The site on this Desulfurella dehydrogenase poses a problem of mixed chemistry. Its helices and loops set hydrophobic side chains among charges of both signs, so a binder has to cover nonpolar surface without stranding a charged group.

The target sequence: MQTFDITKIINQNAQELENTMKTVFEALLSMTDEEKFNNLKNLIMEVAKNATDDQYVKLCKVNLKLASNLDKETLKAFLKLRMSVSSALPQELAQKDSMLLKQALDESDKSIKQKIEAAM

The starting nanobody, numbered sequentially along its chain: QVQLQESGGGLEQAGDSLRLSCAASGLTRNYYATGWFRQAPGKEREFVAYIKIAFGDTYYTNSVKGRFTISRDNAKNTVYLQMNSLKPEDTAVYYCARTLRRGDYTDEELYDYWGQGTQVTVSS

Backbone model:
């Protein structure tokens, strides 16, 4: 399985990170449902292993911004996928993921937050 | 397997507008881009426009920029080509195609699935 260089990703500046994560989204969304789930779960576990909480929140904010640019149906499906992956994480990681994802959403621009919440 | 069907072709006069549709059926959401290509009588098939499916990024060949607009409706699994200010040189069979791969989306060799085409004829 092709993996992303998590150390590079979590240390990128905002523009580099957005460009990298756009490519990740394009690849993920081209996959089958099973591949989407497994790849997203592996990515989240690698980020959790290697990132500080601040880096985790930063990455989540970039991902929420990108997701907000998806069409409505794709956004709804992605959010369902993201939550199902979170629920499949080990319990401690699932709790941390939920807390930091909420923080990222609360720290996002109001227009992004509103669009995400409307698609949930 | 994905099946693509173009529609909306016809006879138009120069300066008129026409909208083509590319409807997909079968398995969906496992592709990178939809492209439109066209083949005029006696010529090689040429690239017209593409749209990347995730974020809607578009690209156009120079001869159609500002006249044609590609768009998508993912809920309907349909891609459109709005063709304004039609010229006789736009006369061709128009094909839509999808690629399951990243690459040069202007290159027809990248595309895995093709529709059967719809005729557009533009008279002077």
């Amino acid at each position: 399985m092709q993996t992303f260089d998590i150390t590079k990703i979590i240390n990128q500046n905002a523009q580099e990170l957005e460009n990298t994560m756009k490519t990740v989204f394009e690849a993920l969304l081209s996959m089958t449902d099973e591949e989407k789930f497994n790849n997203l779960k592996n990515l989240i576990m690698e980020v959790a292993k290697n990132a500080t909480d601040d880096q985790y929140v930063k990455l989540c904010k970039v991902n929420l911004k990108l997701a907000s640019n998806l069409d409505k149906e794709t956004l709804k499906a992605f959010l369902k996928l993201r939550m199902s992956v979170s629920s499949a994480l080990p319990q401690e990681l699932a709790q941390k993921d939920s807390m930091l994802l909420k923080q990222a959403l609360d720290e996002s621009d109001k227009s992004i937050k509103q669009k995400i919440e409307a698609a949930m | 397997q994905v099946q693509l069907q173009e529609s909306g072709g016809g006879l138009e006069q120069a300066g008129d507008s026409l909208r083509l549709s590319c409807a997909a059926s079968g398995l969906t959401r496992n592709y990178y881009a939809t492209g439109w290509f066209r083949q005029a009588p006696g010529k090689e098939r040429e690239f017209v426009a593409y749209i990347k499916i995730a974020f809607g990024d578009t690209y156009y060949t120079n001869s159609v920029k500002g006249r044609f607009t590609i768009s998508r409706d993912n809920a309907k699994n349909t891609v459109y080509l709005q063709m304004n200010s039609l010229k006789p040189e736009d006369t061709a069979v128009y094909y839509c195609a999808r690629t399951l791969r990243r690459g040069d989306y202007t290159d027809e060799e990248l595309y895995d699935y093709w529709g059967q085409g719809t005729q557009v004829t533009v008279s002077s």

Every structure and outcome here is computed, so the effects on binding, however reasonable, remain predictions.

At the start, binder F55 in CDR2 lies against target K22, F25, E26, L66, N69 and L70. Binder K52 and D57 form salt bridges with target E26 and K22 respectively, while framework R72 and N74 engage target D71. Each step mutates the template, meaning the best design so far.

## Step 1: Positions 30 and 31

N30→Y with Y31→M underperforms the template in silico. Both original CDR1 residues only graze target S30, yet the variant cannot be placed reliably. Such light contacts do not explain the result.

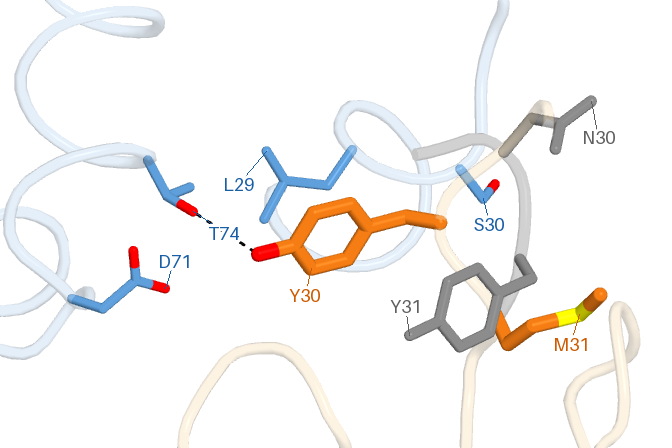
N30→Y and Y31→M near target L29, S30, D71 and T74, with old side chains gray, new ones orange and target residues blue. Dashes in these pictures mark polar contacts in a single prediction; some don't hold up in repeat predictions, and the text doesn't count them.

## Step 2: Three aromatic residues

Together, Y31→V, Y32→F and F55→I are expected to hurt. No dependable binding mode emerges. Phenylalanine lacks the hydroxyl of Y32, which hydrogen-bonded to target S30, and isoleucine lacks the broad ring of F55; either loss could matter.

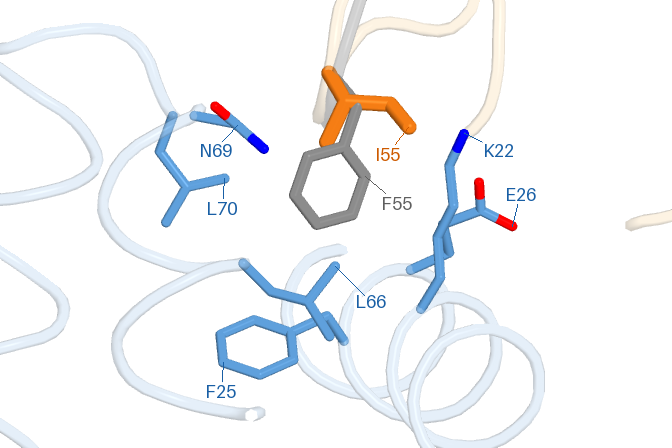
F55→I, overlaid on the template's pose, with target F25, L66 and L70.

## Step 3: Position 31

Y31→F outperforms the template in silico and is carried forward. The tyrosine brushed target S30, whereas the phenylalanine makes no lasting contact, so the interface offers no clear explanation.

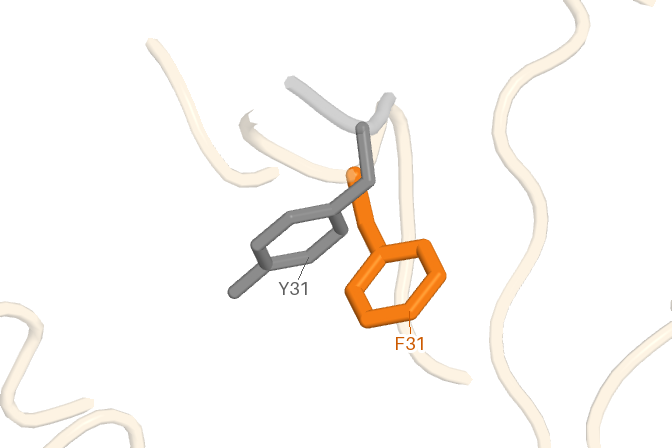
Y31→F, with no target residue close enough to draw.

## Step 4: Positions 32 and 110

Y32→R with L110→T is expected to help greatly, and both are kept. Y32 lay against target E26, A27 and S30; the arginine here retains only A27. Binder R29 trades its salt bridge with target E35 for a hydrogen bond to the S30 backbone. Position 110 in CDR3 stays off the target. A positive charge near target E26 may be favorable, but neither mutation is tested alone.

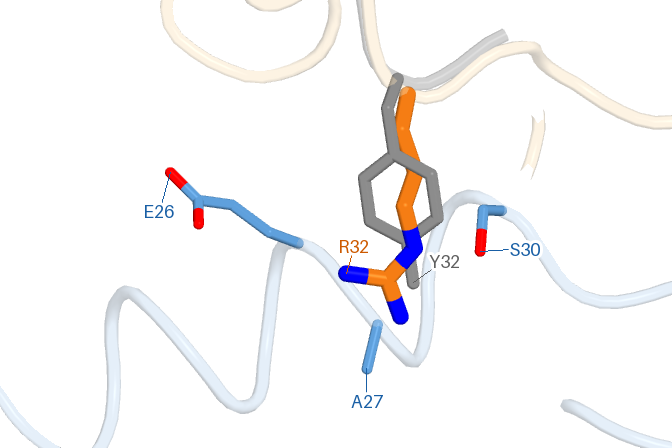
Y32→R beside target E26, A27 and S30.

## Step 5: Positions 29, 54 and 57

The combination R29→Y, A54→E and D57→Y underperforms badly in silico. Its placement is uncertain. It gives up R29's contacts with target S30, M31 and T32 and D57's salt bridge to K22. It also puts an acid where alanine touched target E26, which could be repulsive.

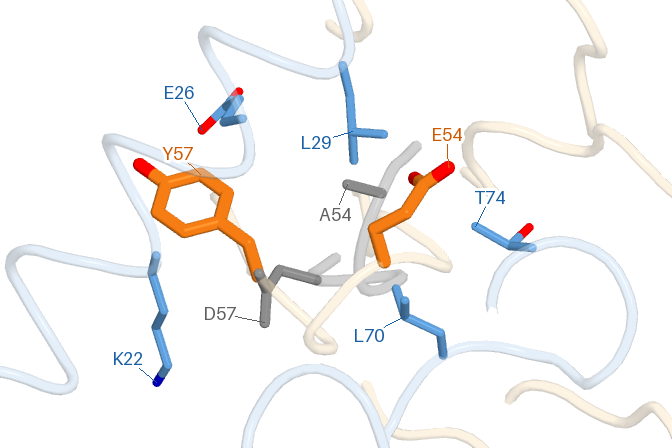
D57→Y and A54→E with target K22, E26 and L70.

## Step 6: Positions 31 and 53

F31→P and I53→R are expected to help, and both enter the template. I53 had no stable contact, but arginine reaches target T74 with a hydrogen bond. P31 skims target S30 and may stiffen CDR1. Binder R29 regains target E35 and R32 now touches E26, so the benefit may be spread across both loops.

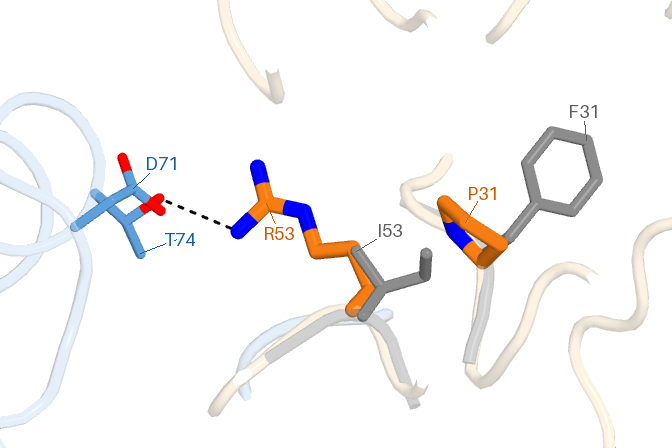
I53→R and F31→P with target D71 and T74.

## Step 7: Positions 29 and 55

In silico, R29→G with F55→H falls far short of the template. The model finds no convincing arrangement. Glycine cannot reproduce R29's contacts with target T32 and E35, and histidine is probably too polar for the patch around target F25, L66 and L70.

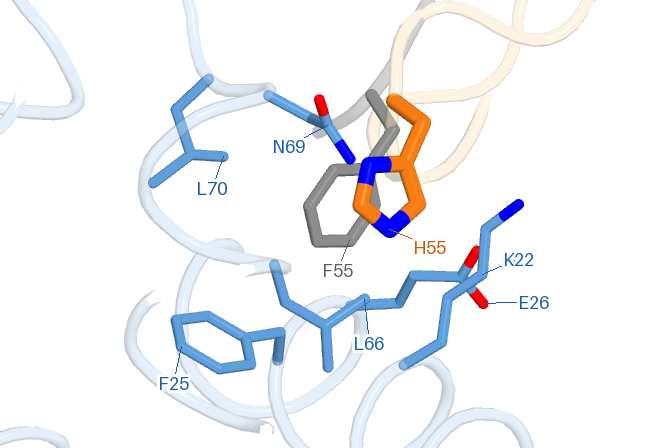
F55→H, overlaid on the template's pose, with target F25, L66 and L70.

## Step 8: Position 55

F55→Y is expected to hurt severely. Tyrosine keeps the same target neighbors and adds a hydrogen bond to the L66 backbone, but binder R53 loses target T74 and R72 loses D71. Accommodating the hydroxyl may shift the nanobody, so that one new bond costs others.

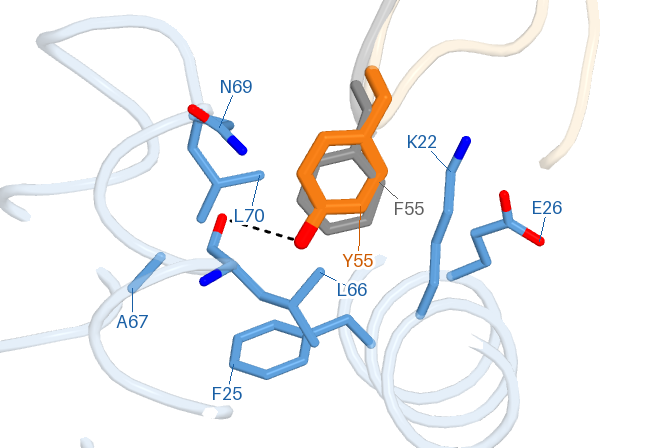
F55→Y among target F25, L66, N69 and L70.

## Step 9: Positions 53 and 55

Pairing R53→P with F55→W underperforms by a wide margin in silico. Like tyrosine, tryptophan occupies the patch and bonds to the target's L66 backbone. Proline forfeits the bond to target T74, while binder R32 loses its bond to S30 and A54 leaves E26. The larger ring or a distorted CDR2 could be responsible.

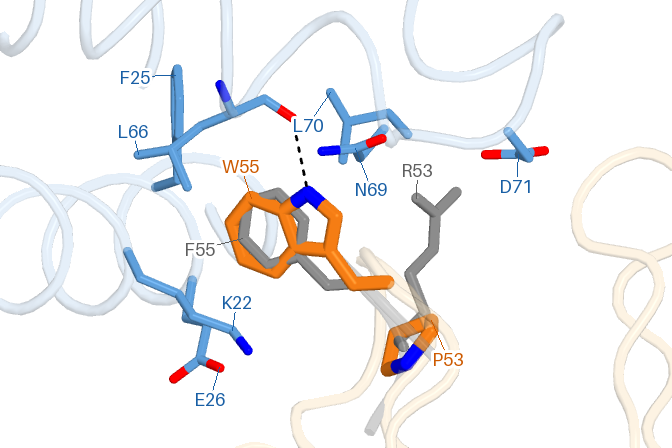
F55→W and R53→P with target F25, L66, L70 and D71.

## Step 10: Positions 32, 52 and 55

A large setback is expected from R32→H, K52→N and F55→W. No trustworthy complex results. R32 and K52 both contacted target E26, so removing their charges plausibly compounds any strain from the tryptophan.

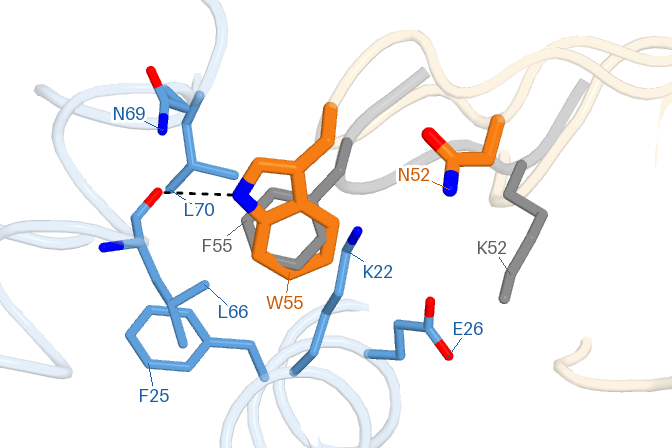
F55→W and K52→N with target K22, F25 and E26.

## Step 11: Position 29

On its own, R29→W underperforms sharply in silico. Arginine touched target T32 and paired with E35, whereas tryptophan finds no stable partner. Binder R32 also loses target E26 and its bond to S30, and R53 loses T74, suggesting that R29 helps seat the wider interface.

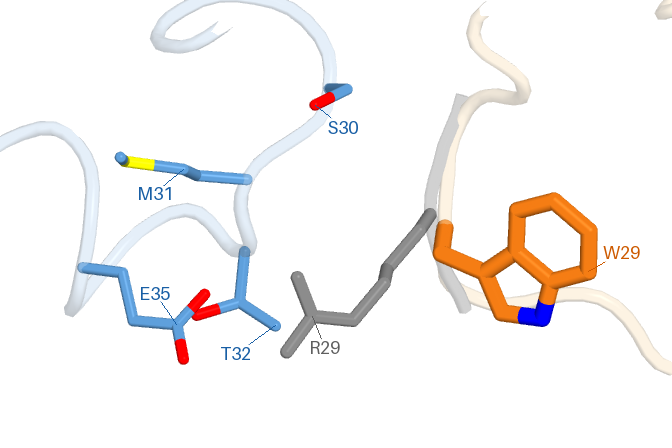
R29→W near target S30, M31, T32 and E35.

## Step 12: Positions 55 and 57

F55→L with D57→K is expected to hurt considerably. The binding mode is left unresolved. Leucine is hydrophobic but lacks the flat ring. Lysine removes an acid that sat close to target E26, yet replaces the salt bridge to K22 with likely repulsion.

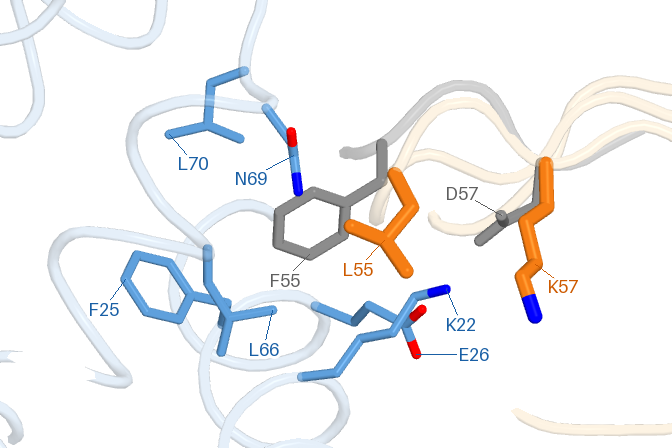
F55→L and D57→K, overlaid on the template's pose, with target K22, F25 and E26.

## Step 13: Three CDR2 residues

K52→L, F55→S and D57→Y together underperform heavily in silico. The nanobody has no well-defined position, understandably, since the ring is gone along with the salt bridges to target E26 and K22.

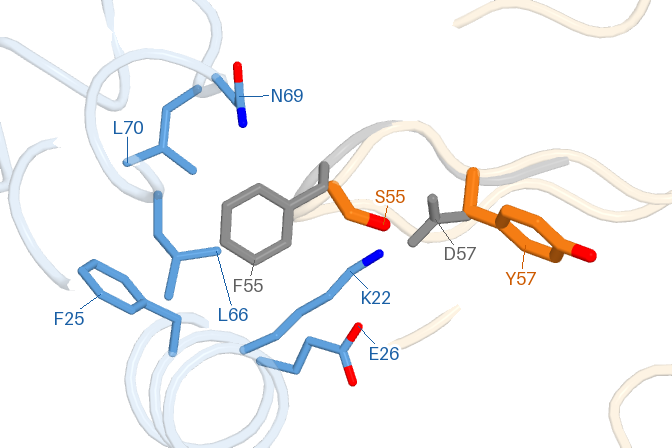
F55→S and D57→Y, overlaid on the template's pose, with target K22, E26 and L70.

## Step 14: Positions 29 and 53

R29→Y with R53→S is expected to hurt. Neither replacement holds on to the target, so the arginines' contacts with T32, E35 and T74 disappear, and binder R32 slips off E26. Serine is probably too short to reach, and tyrosine cannot supply the charge.

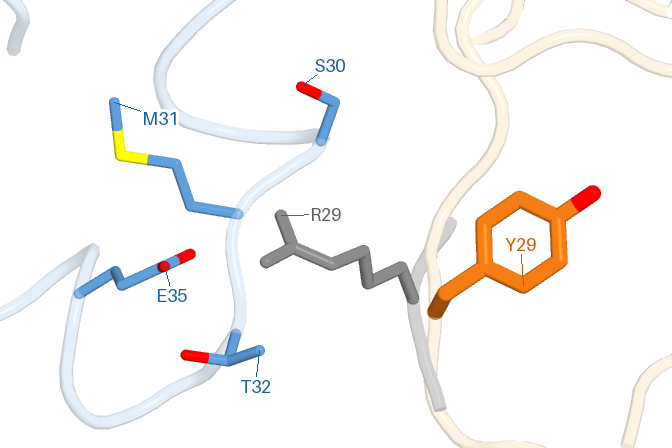
R29→Y near target S30, M31, T32 and E35.

## Step 15: Position 30 and CDR3

With N30→W, R102→P and E109→S, the design outperforms the template in silico, and all three are kept. N30 hydrogen-bonded to the target's L29 backbone; tryptophan instead rests against L29, T74 and A77. Binder R53 gains a salt bridge to target D71 and N74 settles against it, although R29 loses E35. R102 only grazed target T23, and neither new CDR3 residue makes lasting contact. Nonpolar burial by W30 is the likeliest cause, though it is not isolated.

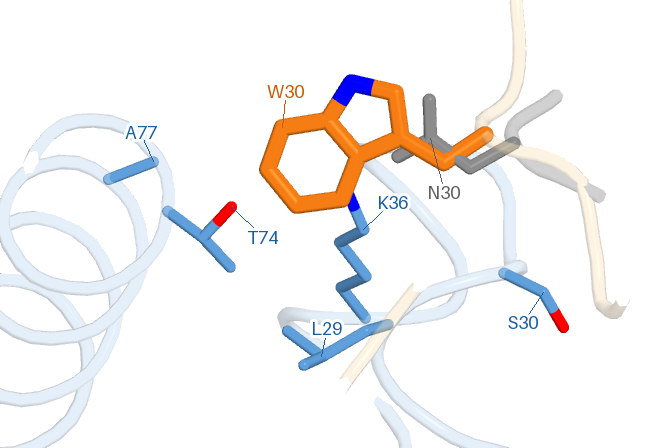
N30→W beside target L29, T74 and A77.

## Step 16: Positions 54 and 55

A54→L with F55→I is expected to hurt substantially. The complex can no longer be modelled with confidence. Leucine may crowd target E26 where alanine fitted, and isoleucine probably covers the hydrophobic patch less well than the ring.

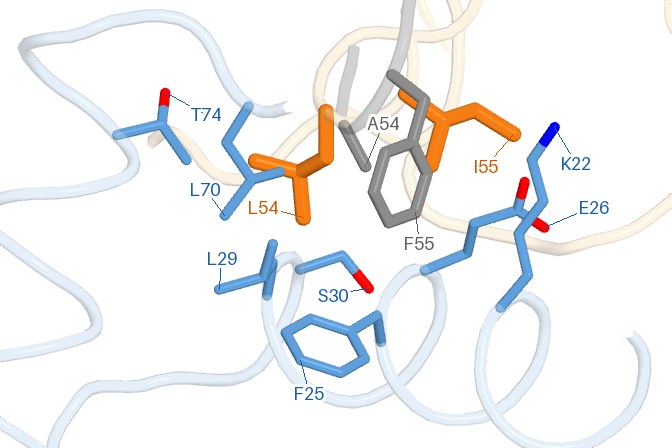
F55→I and A54→L, overlaid on the template's pose, with target F25, E26 and L70.

## The resulting design

The best design comes from step 15. It far outperforms the start in silico, with a confidently predicted interface, and carries N30→W, Y31→P, Y32→R, I53→R, R102→P, E109→S and L110→T.

Its sequence: QVQLQESGGGLEQAGDSLRLSCAASGLTRWPRATGWFRQAPGKEREFVAYIKRAFGDTYYTNSVKGRFTISRDNAKNTVYLQMNSLKPEDTAVYYCARTLRPGDYTDESTYDYWGQGTQVTVSS

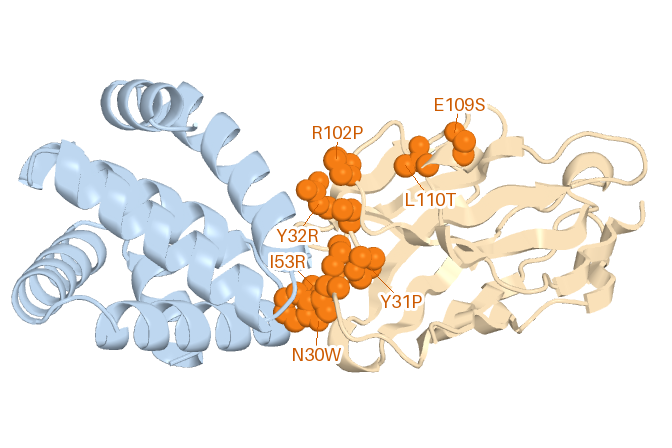
The final complex, with the target pale blue, the binder pale orange and side chains that differ from the start as orange spheres.

## What this target wants

The predictions favor phenylalanine at binder position 55, against target F25, L66 and L70. Every variant replacing it fares worse, though only tyrosine is tested alone. Around it they favor a small residue at 54 and complementary charges, with K52 facing target E26, D57 facing K22, and R53 and R72 facing D71.

In CDR1, they favor arginine at 29, against target S30, M31 and T32; its salt bridge to E35 appears dispensable. The best design also has tryptophan at 30, against target L29, T74 and A77, and arginine at 32, along E26, A27 and S30, although both arrive with other mutations.

The changes to avoid, by these predictions, are aromatics at binder position 29, removal of the charge pairs around CDR2, and an extra hydrogen bond at 55 that comes at the expense of contacts elsewhere.